Designing a minibinder for the Poxa3b laccase small subunit

The surface this binder covers is mostly helical, with nonpolar side chains lying among acidic and polar ones and an arginine-bearing loop at one edge. It belongs to the small subunit of Poxa3b laccase from Marasmiineae, and the sequence shown may be just one domain of that protein.

Target sequence: MLFRSLFSLACISAALANPLHSRQTENTNDQINQIVDSLDMAIHVSIPNIITLQANHNASDDTIGPEIADLVTAFNSTANDLNDTPISAGSNTTRPRNDDIVVTFTTALSLTTTGISGLTDDMVPGLTGMFAPLDEAIAASIAALNRTLPGSGTLTHIMMLDARQFLADEGMTESLAALGF

Starting binder, 72 residues: ESYAERLLRKAREYIELARADDGITERSLSYKASARHLLRLAERFVEIGDLSPEAFDEVRQQYLEHFGVDIQ

In silico complex, binder last:
Amino acid sequence: MLFRSLFSLACISAALANPLHSRQTENTNDQINQIVDSLDMAIHVSIPNIITLQANHNASDDTIGPEIADLVTAFNSTANDLNDTPISAGSNTTRPRNDDIVVTFTTALSLTTTGISGLTDDMVPGLTGMFAPLDEAIAASIAALNRTLPGSGTLTHIMMLDARQFLADEGMTESLAALGF
Amino acid sequence: ESYAERLLRKAREYIELARADDGITERSLSYKASARHLLRLAERFVEIGDLSPEAFDEVRQQYLEHFGVDIQ
């Protein structure tokens, strides 16, 4: 998998594959922005539900589980849709700009990481099992955004600095790695 | 428009989304939380001189007026 890419680093520069995938580069930021906006909307449904369940002392495997599953679905759908989107030429002048997309994505991810931070194994005995697939889905979304909007990873990393400790406390090791922590 | 000014523009968007949701639902409170997050980040840029205090205070005041609490 990575073996071929790593060992042909110099060959990739001269290799014939470079021009094949760039047969045309278009600004697909509209598509990327719609995908990220859909994720943001889904998070602004599920996270308030999780917070409300906690505040009402109703957090349990049966009540939290479906909300976490919905988050997993939203992040996996985002990753899949981004991976199906042509790599964007991007824009720093025409809206949606590269940074507009990153601000939305990282704000939604920060809400997710802080919104689940109050959950405990005492309340939700299955919590660790719920967070594992969420971690994978988040990491997949980060990787897909980095691929589809080249160069976005630097700002994503910077904007998520404040969330680093929440992710670590939540055991989100795949997400930490995807953010470059 | 600088990066810090984009943070402010997105924060205003979240404030307006909370207003459109009548400001009393859990969904509206989540938009409040997202706006607060962005304003706290933007405040760091005011502190280092990369964002106008006036521009920041305009949006911070909108947040305070709508939600009745400061971003602290």
């Amino acid at each position: 998998m990575l073996f071929r890419s790593l060992f042909s680093l110099a060959c990739i520069s001269a290799a014939l594959a470079n021009p094949l995938h760039s047969r045309q580069t278009e600004n697909t930021n509209d598509q990327i922005n719609q995908i990220v906006d859909s994720l943001d909307m889904a998070i602004h449904v599920s996270i308030p539900n999780i917070i409300t369940l906690q505040a009402n002392h109703n957090a349990s495997d049966d009540t939290i589980g479906p909300e976490i599953a919905d988050l997993v679905t939203a992040f996996n759908s985002t990753a899949n849709d981004l991976n199906d989107t042509p790599i964007s030429a991007g824009s720093n002048t025409t809206r949606p700009r590269n940074d507009d997309i990153v601000v939305t994505f990282t704000t939604a991810l920060s809400l997710t990481t802080t919104g689940i931070s109050g959950l405990t194994d005492d309340m939700v005995p299955g919590l660790t099992g719920m967070f594992a697939p969420l971690d994978e889905a988040i990491a997949a979304s980060i990787a897909a955004l980095n691929r589809t909007l080249p160069g976005s990873g630097t700002l994503t990393h910077i904007m998520m600095l404040d969330a680093r400790q929440f992710l670590a406390d939540e055991g989100m090791t795949e997400s930490l790695a995807a953010l470059g922590f | 428009e600088s990066y810090a000014e984009r943070l402010l523009r997105k924060a205003r968007e979240y404030i307006e989304l909370a207003r459109a949701d009548d400001g009393i639902t859990e969904r509206s409170l989540s938009y409040k939380a997202s706006a607060r997050h962005l304003l706290r980040l933007a405040e760091r840029f005011v502190e280092i001189g990369d964002l106008s205090p006036e521009a920041f205070d305009e949006v911070r005041q909108q947040y305070l007026e709508h939600f009745g609490v400061d971003i602290q």

The binder meets the target mainly through its first two helices. All structures here, and all judgments of whether binding rises, falls or holds, are computed rather than measured. Each design is made from the current lead, the best design so far, and compared with it.

1. Is the design with binder Glu1 to His, Arg6 to Ala, Lys10 to Leu and Tyr31 to Trp an improvement over the starting binder? No, it is predicted to be a large step backward. In the lead, Glu1 and Arg6 form salt bridges with the target's Arg97 and Asp99, respectively. Lys10, on helix 1, hydrogen-bonds to target Thr104 and lies against Val103, while Tyr31, on helix 2, rests on target His44. The variant has no reliably modelled position on the target. Losing charge pairs and a hydrogen bond could explain this, as could the bulk of tryptophan, but the edits cannot be judged separately.

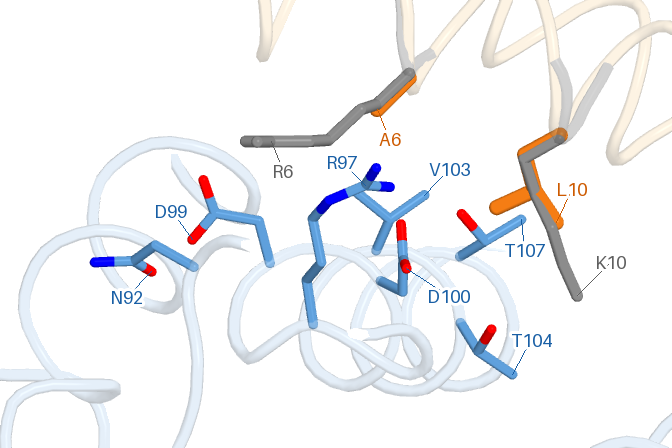
Lys10 to Leu and Arg6 to Ala are overlaid on the lead's pose, with old side chains gray, new ones orange and target residues, including Asp99, Val103 and Thr104, blue. Only one of the repeated predictions is pictured each time, with dashes for its possible hydrogen bonds; the discussion ignores those that don't recur across predictions.

2. Can you tell whether binder Tyr14 to His damages the interface? Yes, predicted binding suffers badly. From helix 1, Tyr14 hydrogen-bonds to the target's Asp40 and fits against Asp40, His44 and Thr107. With histidine, no dependable complex emerges. Histidine can also form hydrogen bonds, but it is shorter and probably cannot reach the aspartate while filling the same space.

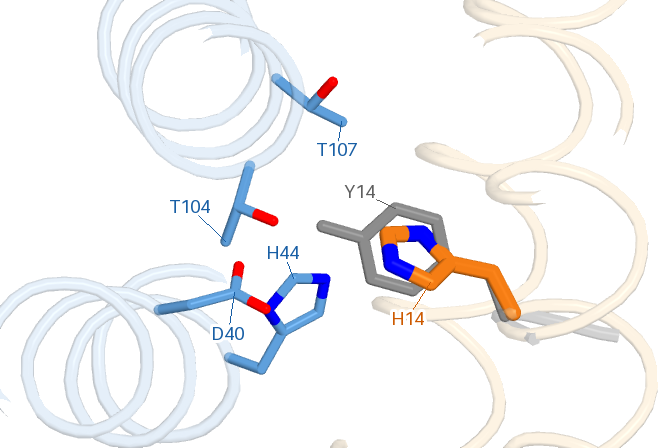
Tyr14 to His is overlaid on the lead's pose near target Asp40, His44, Thr104 and Thr107.

3. If we swap in binder Tyr31 to Phe and Arg44 to Lys, does the binder hold on any differently? Yes, it is predicted to hold on better. Tyr31 lies against the target's His44, and Phe31 keeps that contact while adding target Met41. A ring without a hydroxyl may sit more comfortably beside the nonpolar methionine. Binder position 44, also on helix 2, has no lasting contact with the target as either arginine or lysine. That makes Phe31 the likelier cause, though it is not tested alone. Both edits enter the current lead.

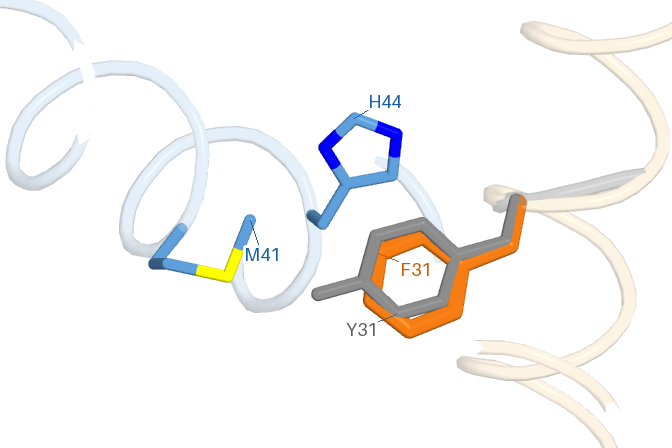
Tyr31 to Phe is shown with target Met41 and His44.

4. Does the design with binder Tyr3 to Phe and Leu7 to Glu improve on the current lead? No, the prediction is much worse. Both residues sit on helix 1 facing a nonpolar patch, Tyr3 against the target's Leu155 and Met159 and Leu7 against its Val103. The variant's placement is too uncertain to show new contacts. Pressing a charged glutamate against valine would be costly, which makes Glu7 the natural suspect, but the lost hydroxyl at position 3 may also matter.

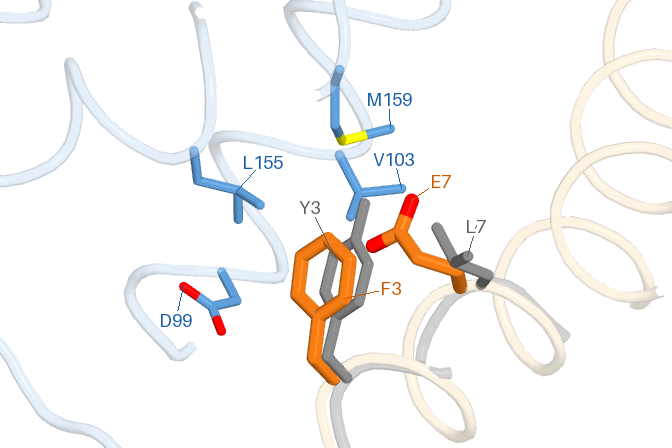
Tyr3 to Phe and Leu7 to Glu are overlaid on the lead's pose near target Asp99, Val103, Leu155 and Met159.

5. Would binder Arg27 to Phe harm the interface? Yes, binding is expected to suffer greatly. Arg27, on helix 2, only grazes the target's His44, Val45 and Pro48, yet the phenylalanine variant finds no convincing pose. Such light contacts do not explain so large a loss. Perhaps a rigid ring cannot fit where a flexible, charged chain can.

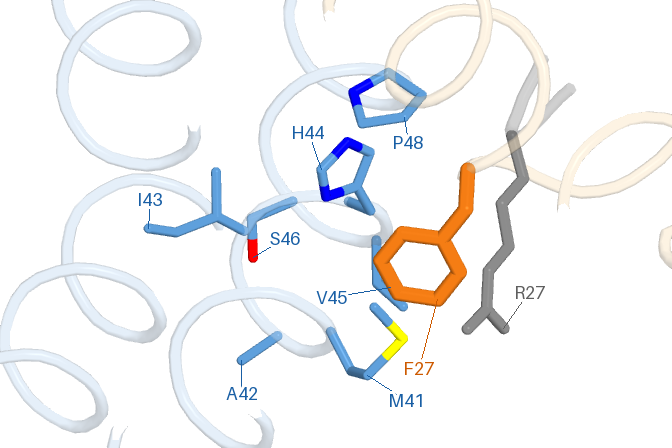
Arg27 to Phe is overlaid on the lead's pose near target Met41, His44, Val45 and Pro48.

6. With binder Leu7 to Tyr swapped in, does the hold on the target change? Yes, the computed hold improves. Leu7 touches the target's Val103, whereas Tyr7 spans both Val103 and Met159, suggesting that the larger ring covers this nonpolar patch more fully. Elsewhere, binder His37 gains a hydrogen bond to target Ser110. Some contacts go: binder Tyr3 leaves target Met159, binder Glu1 loses a salt bridge to target Arg95, and binder Arg6 stops leaning on target Arg97. Tyr7 is carried forward.

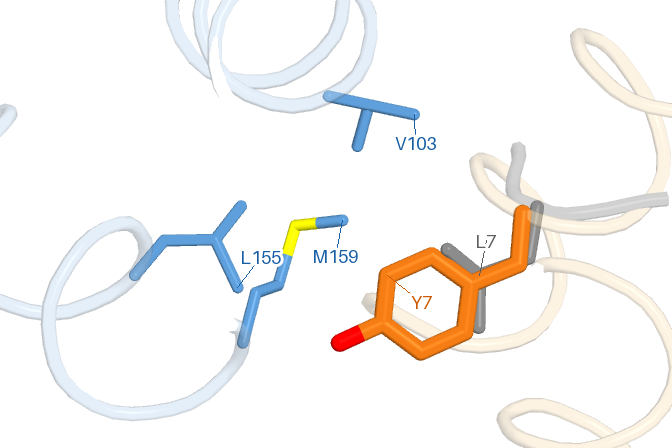
Leu7 to Tyr is shown with target Val103, Leu155 and Met159.

7. Is the binder Glu26 to Pro variant an improvement over the current lead? Yes, it is predicted to be a large improvement. Glu26, near the start of helix 2, rests on the target's Pro48, while the new proline merely brushes Pro48 and Thr52. The new interactions appear next door, where binder Arg27 now hydrogen-bonds to the backbone of target Met41 and His44 and lies against Val45. Proline often suits the first turn of a helix, and it may steady this one so that the arginine is better placed. Pro26 joins the lead.

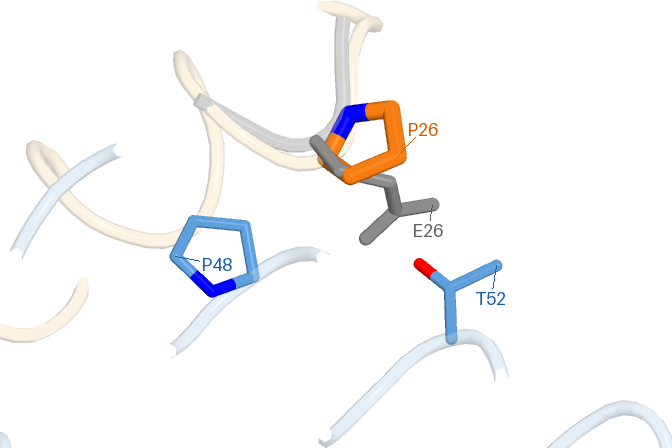
Glu26 to Pro is shown with target Pro48 and Thr52.

8. Can you say whether binder Tyr7 to Val, Tyr14 to Lys, Arg27 to Phe and Ser30 to Val together damage the interface? Yes, modelled binding suffers severely. The edits remove the ring covering target Val103 and Met159, the tyrosine bonded to target Asp40, and the arginine bonded to the target's backbone. They also put a branched side chain where Ser30, on helix 2, meets target Pro48. No trustworthy pose results. Blame cannot be apportioned, although Phe27 also fares poorly alone in design 5.

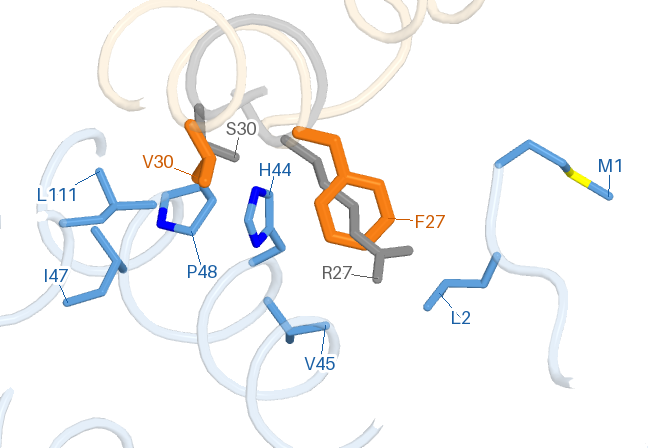
Arg27 to Phe and Ser30 to Val are shown with target residues including His44, Val45, Ile47 and Pro48.

9. If we swap in binder Ala33 to Tyr, does the binder grip the target any differently? Yes, it is predicted to lose much of its hold. Ala33, on helix 2, makes no consistent contact, and tyrosine reaches the target's Ile51 and Leu111. However, binder Arg27 loses its hydrogen bonds to the backbone of target Met41 and His44, along with its contact with Val45. Binder Glu1 also comes near the like-charged target Asp100. The bulky ring may shift helix 2, so that the added nonpolar contact costs more than it brings.

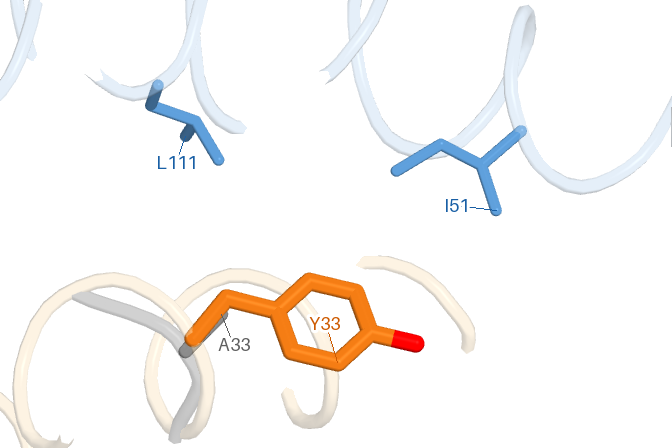
Ala33 to Tyr is shown with target Ile51 and Leu111.

10. Is the binder Tyr14 to Phe variant better than the current lead? No, it is computed to be a major step backward. Phenylalanine keeps the ring that lies against the target's His44 and Thr107 but lacks the hydroxyl that bonds to Asp40, and the complex can no longer be modelled with confidence. Since only the hydroxyl differs, its hydrogen bond is probably important. The same substitution is accepted at binder position 31, where the tyrosine shows no such bond.

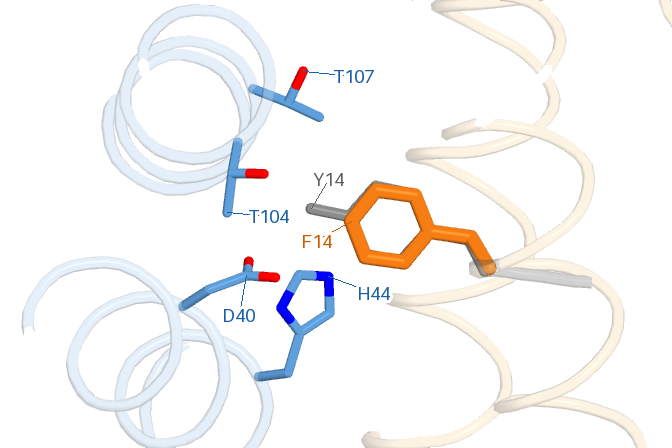
Tyr14 to Phe is overlaid on the lead's pose near target Asp40, His44, Thr104 and Thr107.

11. Do binder Arg9 to Gln, Lys10 to Thr, Phe31 to Leu and Ser34 to Leu weaken the interface? Yes, predicted binding falls sharply. On the lead's helix 1, Arg9 pairs with the target's Asp100, and Lys10 pairs with its Asp40 and hydrogen-bonds to Thr104. On helix 2, Phe31 covers target Met41 and His44, and Ser34 hydrogen-bonds to that histidine. The variant has no clear docking position. Neutral residues cannot keep the salt bridges, and leucine offers neither a ring nor a hydroxyl, so several losses may contribute.

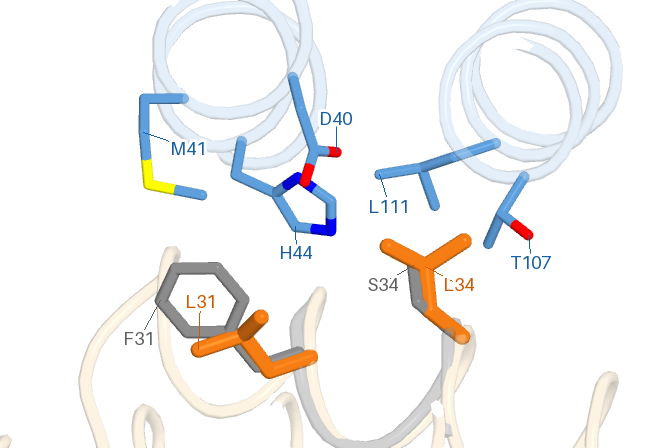
Ser34 to Leu and Phe31 to Leu are overlaid on the lead's pose near target Asp40, Met41, His44 and Thr107.

12. Does swapping in binder Phe31 to Glu alter the hold on the target? Yes, the expected hold is far weaker. Phe31 rests on the target's Met41 and His44, and with glutamate the binder settles into no reliable pose. The edit trades a flat nonpolar face for a negative charge, which probably suits the methionine poorly and may be repelled by the target's neighboring Asp40.

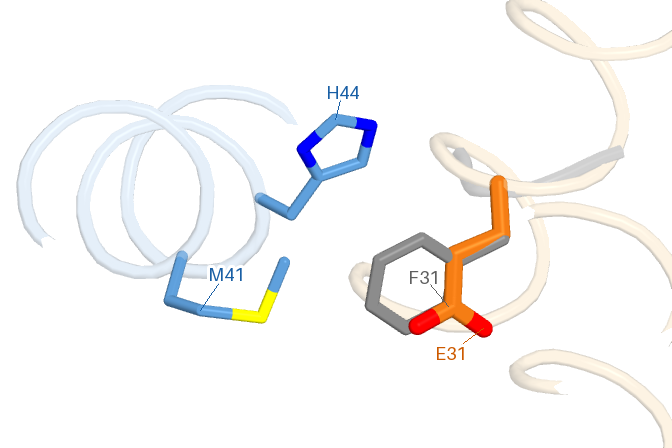
Phe31 to Glu is overlaid on the lead's pose near target Met41 and His44.

13. Is the design with binder Tyr3 to Ile, Arg19 to Glu, Asp21 to Glu and His37 to Phe an improvement? Yes, it is predicted to improve on the current lead. Ile3 keeps the tyrosine's contacts with target Asp99 and Leu155. Binder positions 19, on helix 1, and 21, in a loop, have no regular target contact before or after. On helix 2, Phe37 gives up the histidine's hydrogen bond to target Ser110 but lies against Thr107, Ser110 and Met159, and binder Leu41 now reaches that methionine too. Wider nonpolar coverage may outweigh the losses, which include binder Arg6's salt bridge to target Asp100 and binder Arg27's bond to the backbone of target Met41. No single edit can be credited, and all four are kept.

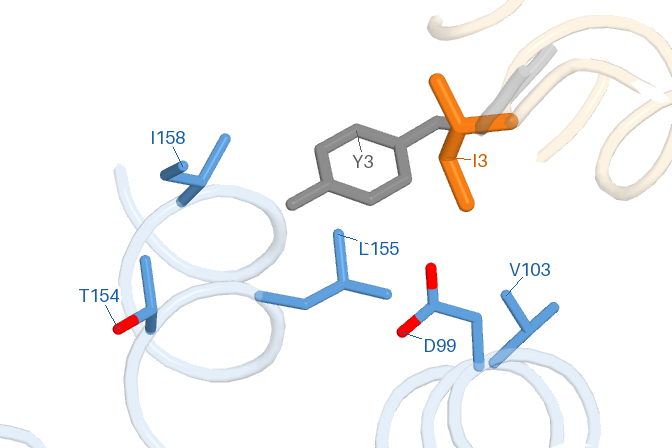
Tyr3 to Ile is shown with target residues including Asp99, Val103 and Leu155.

14. Can you tell whether binder Tyr14 to Asp hurts the interface? Yes, computed binding suffers greatly. The short aspartate only skims the target's Thr107, losing the hydrogen bond to Asp40 and the packing against Asp40 and His44. Binder Arg6 also switches its salt bridge from target Asp99 to Asp100. Aspartate presumably leaves a gap and brings negative charge toward an acidic spot. Like the other replacements here, it lacks tyrosine's combination of a long ring and a hydroxyl.

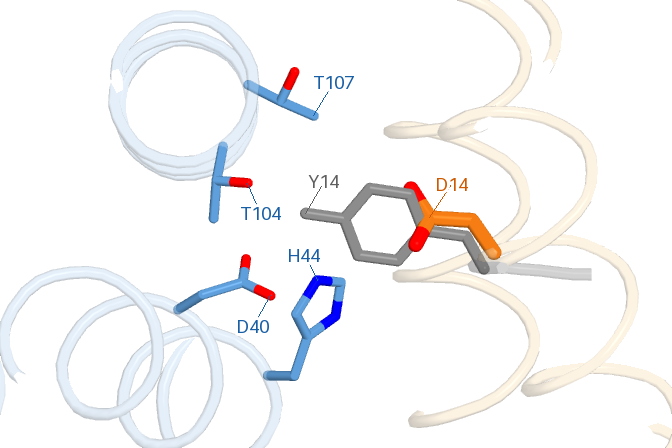
Tyr14 to Asp is shown with target Asp40, His44, Thr104 and Thr107.

15. If we swap in binder Glu1 to Met, Arg9 to Phe, Ser30 to Asn and Leu41 to Ser, does the binder hold on any differently? Yes, its predicted hold drops steeply. In the lead, Glu1 forms salt bridges with the target's Arg95 and Arg97, and Arg9 forms one with its Asp100. On helix 2, Ser30 meets target Pro48 and Leu41 meets target Met159. No credible pose is found for the variant. It removes charge pairs, enlarges a small residue and makes a nonpolar one polar, and any of these could be responsible.

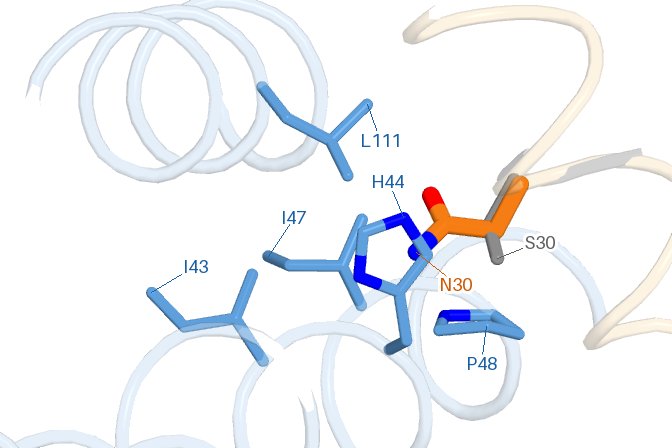
Ser30 to Asn is shown with target residues including His44, Ile47 and Pro48.

Design 13 is the best overall. It has a confidently modelled interface and is predicted to bind far better than the starting binder. It carries Tyr3 to Ile, Leu7 to Tyr, Arg19 to Glu, Asp21 to Glu, Glu26 to Pro, Tyr31 to Phe, His37 to Phe and Arg44 to Lys.

Final binder: ESIAERYLRKAREYIELAEAEDGITPRSLSFKASARFLLRLAEKFVEIGDLSPEAFDEVRQQYLEHFGVDIQ

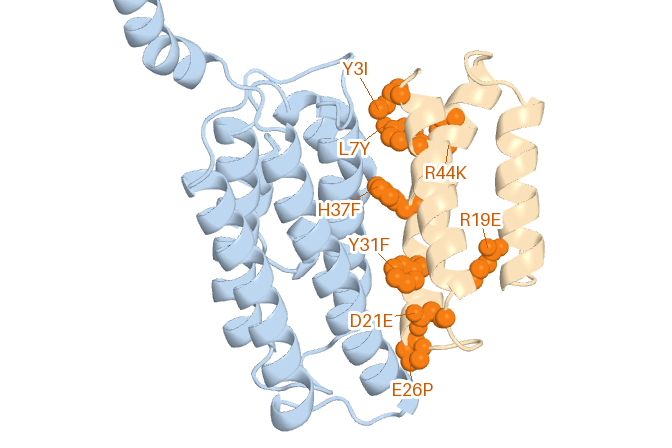
The whole final complex is shown with the target pale blue, the binder pale orange and the side chains that differ from the start as orange spheres.

Against this target, the predictions most clearly favor tyrosine at binder position 14, with its hydroxyl bonded to target Asp40 and its ring against His44 and Thr107. They favor proline at binder position 26 beside Arg27, which bonds to the backbone of target His44. That histidine is also met by an aromatic ring at binder position 31, where phenylalanine is carried forward, and by a hydrogen bond from binder Ser34.

The target's nonpolar patch of Val103, Leu155 and Met159 appears to want hydrophobic cover. Binder Tyr7 has direct support, while Ile3, Phe37 and Leu41 are supported only by designs with several edits. The same caution applies to the small binder Ser30 by target Pro48, to binder Lys10 bonding to target Thr104, and to the charge pairs of binder Glu1, Arg6 and Arg9 with target Arg95, Arg97, Asp99 and Asp100.

The predictions argue against replacing binder Tyr14, even with phenylalanine, against bulky rings at binder positions 27 and 33, and against negative charge at position 31 and probably at position 7. They favor added nonpolar contact where it leaves the hydrogen bonds around target Asp40 and His44 largely intact.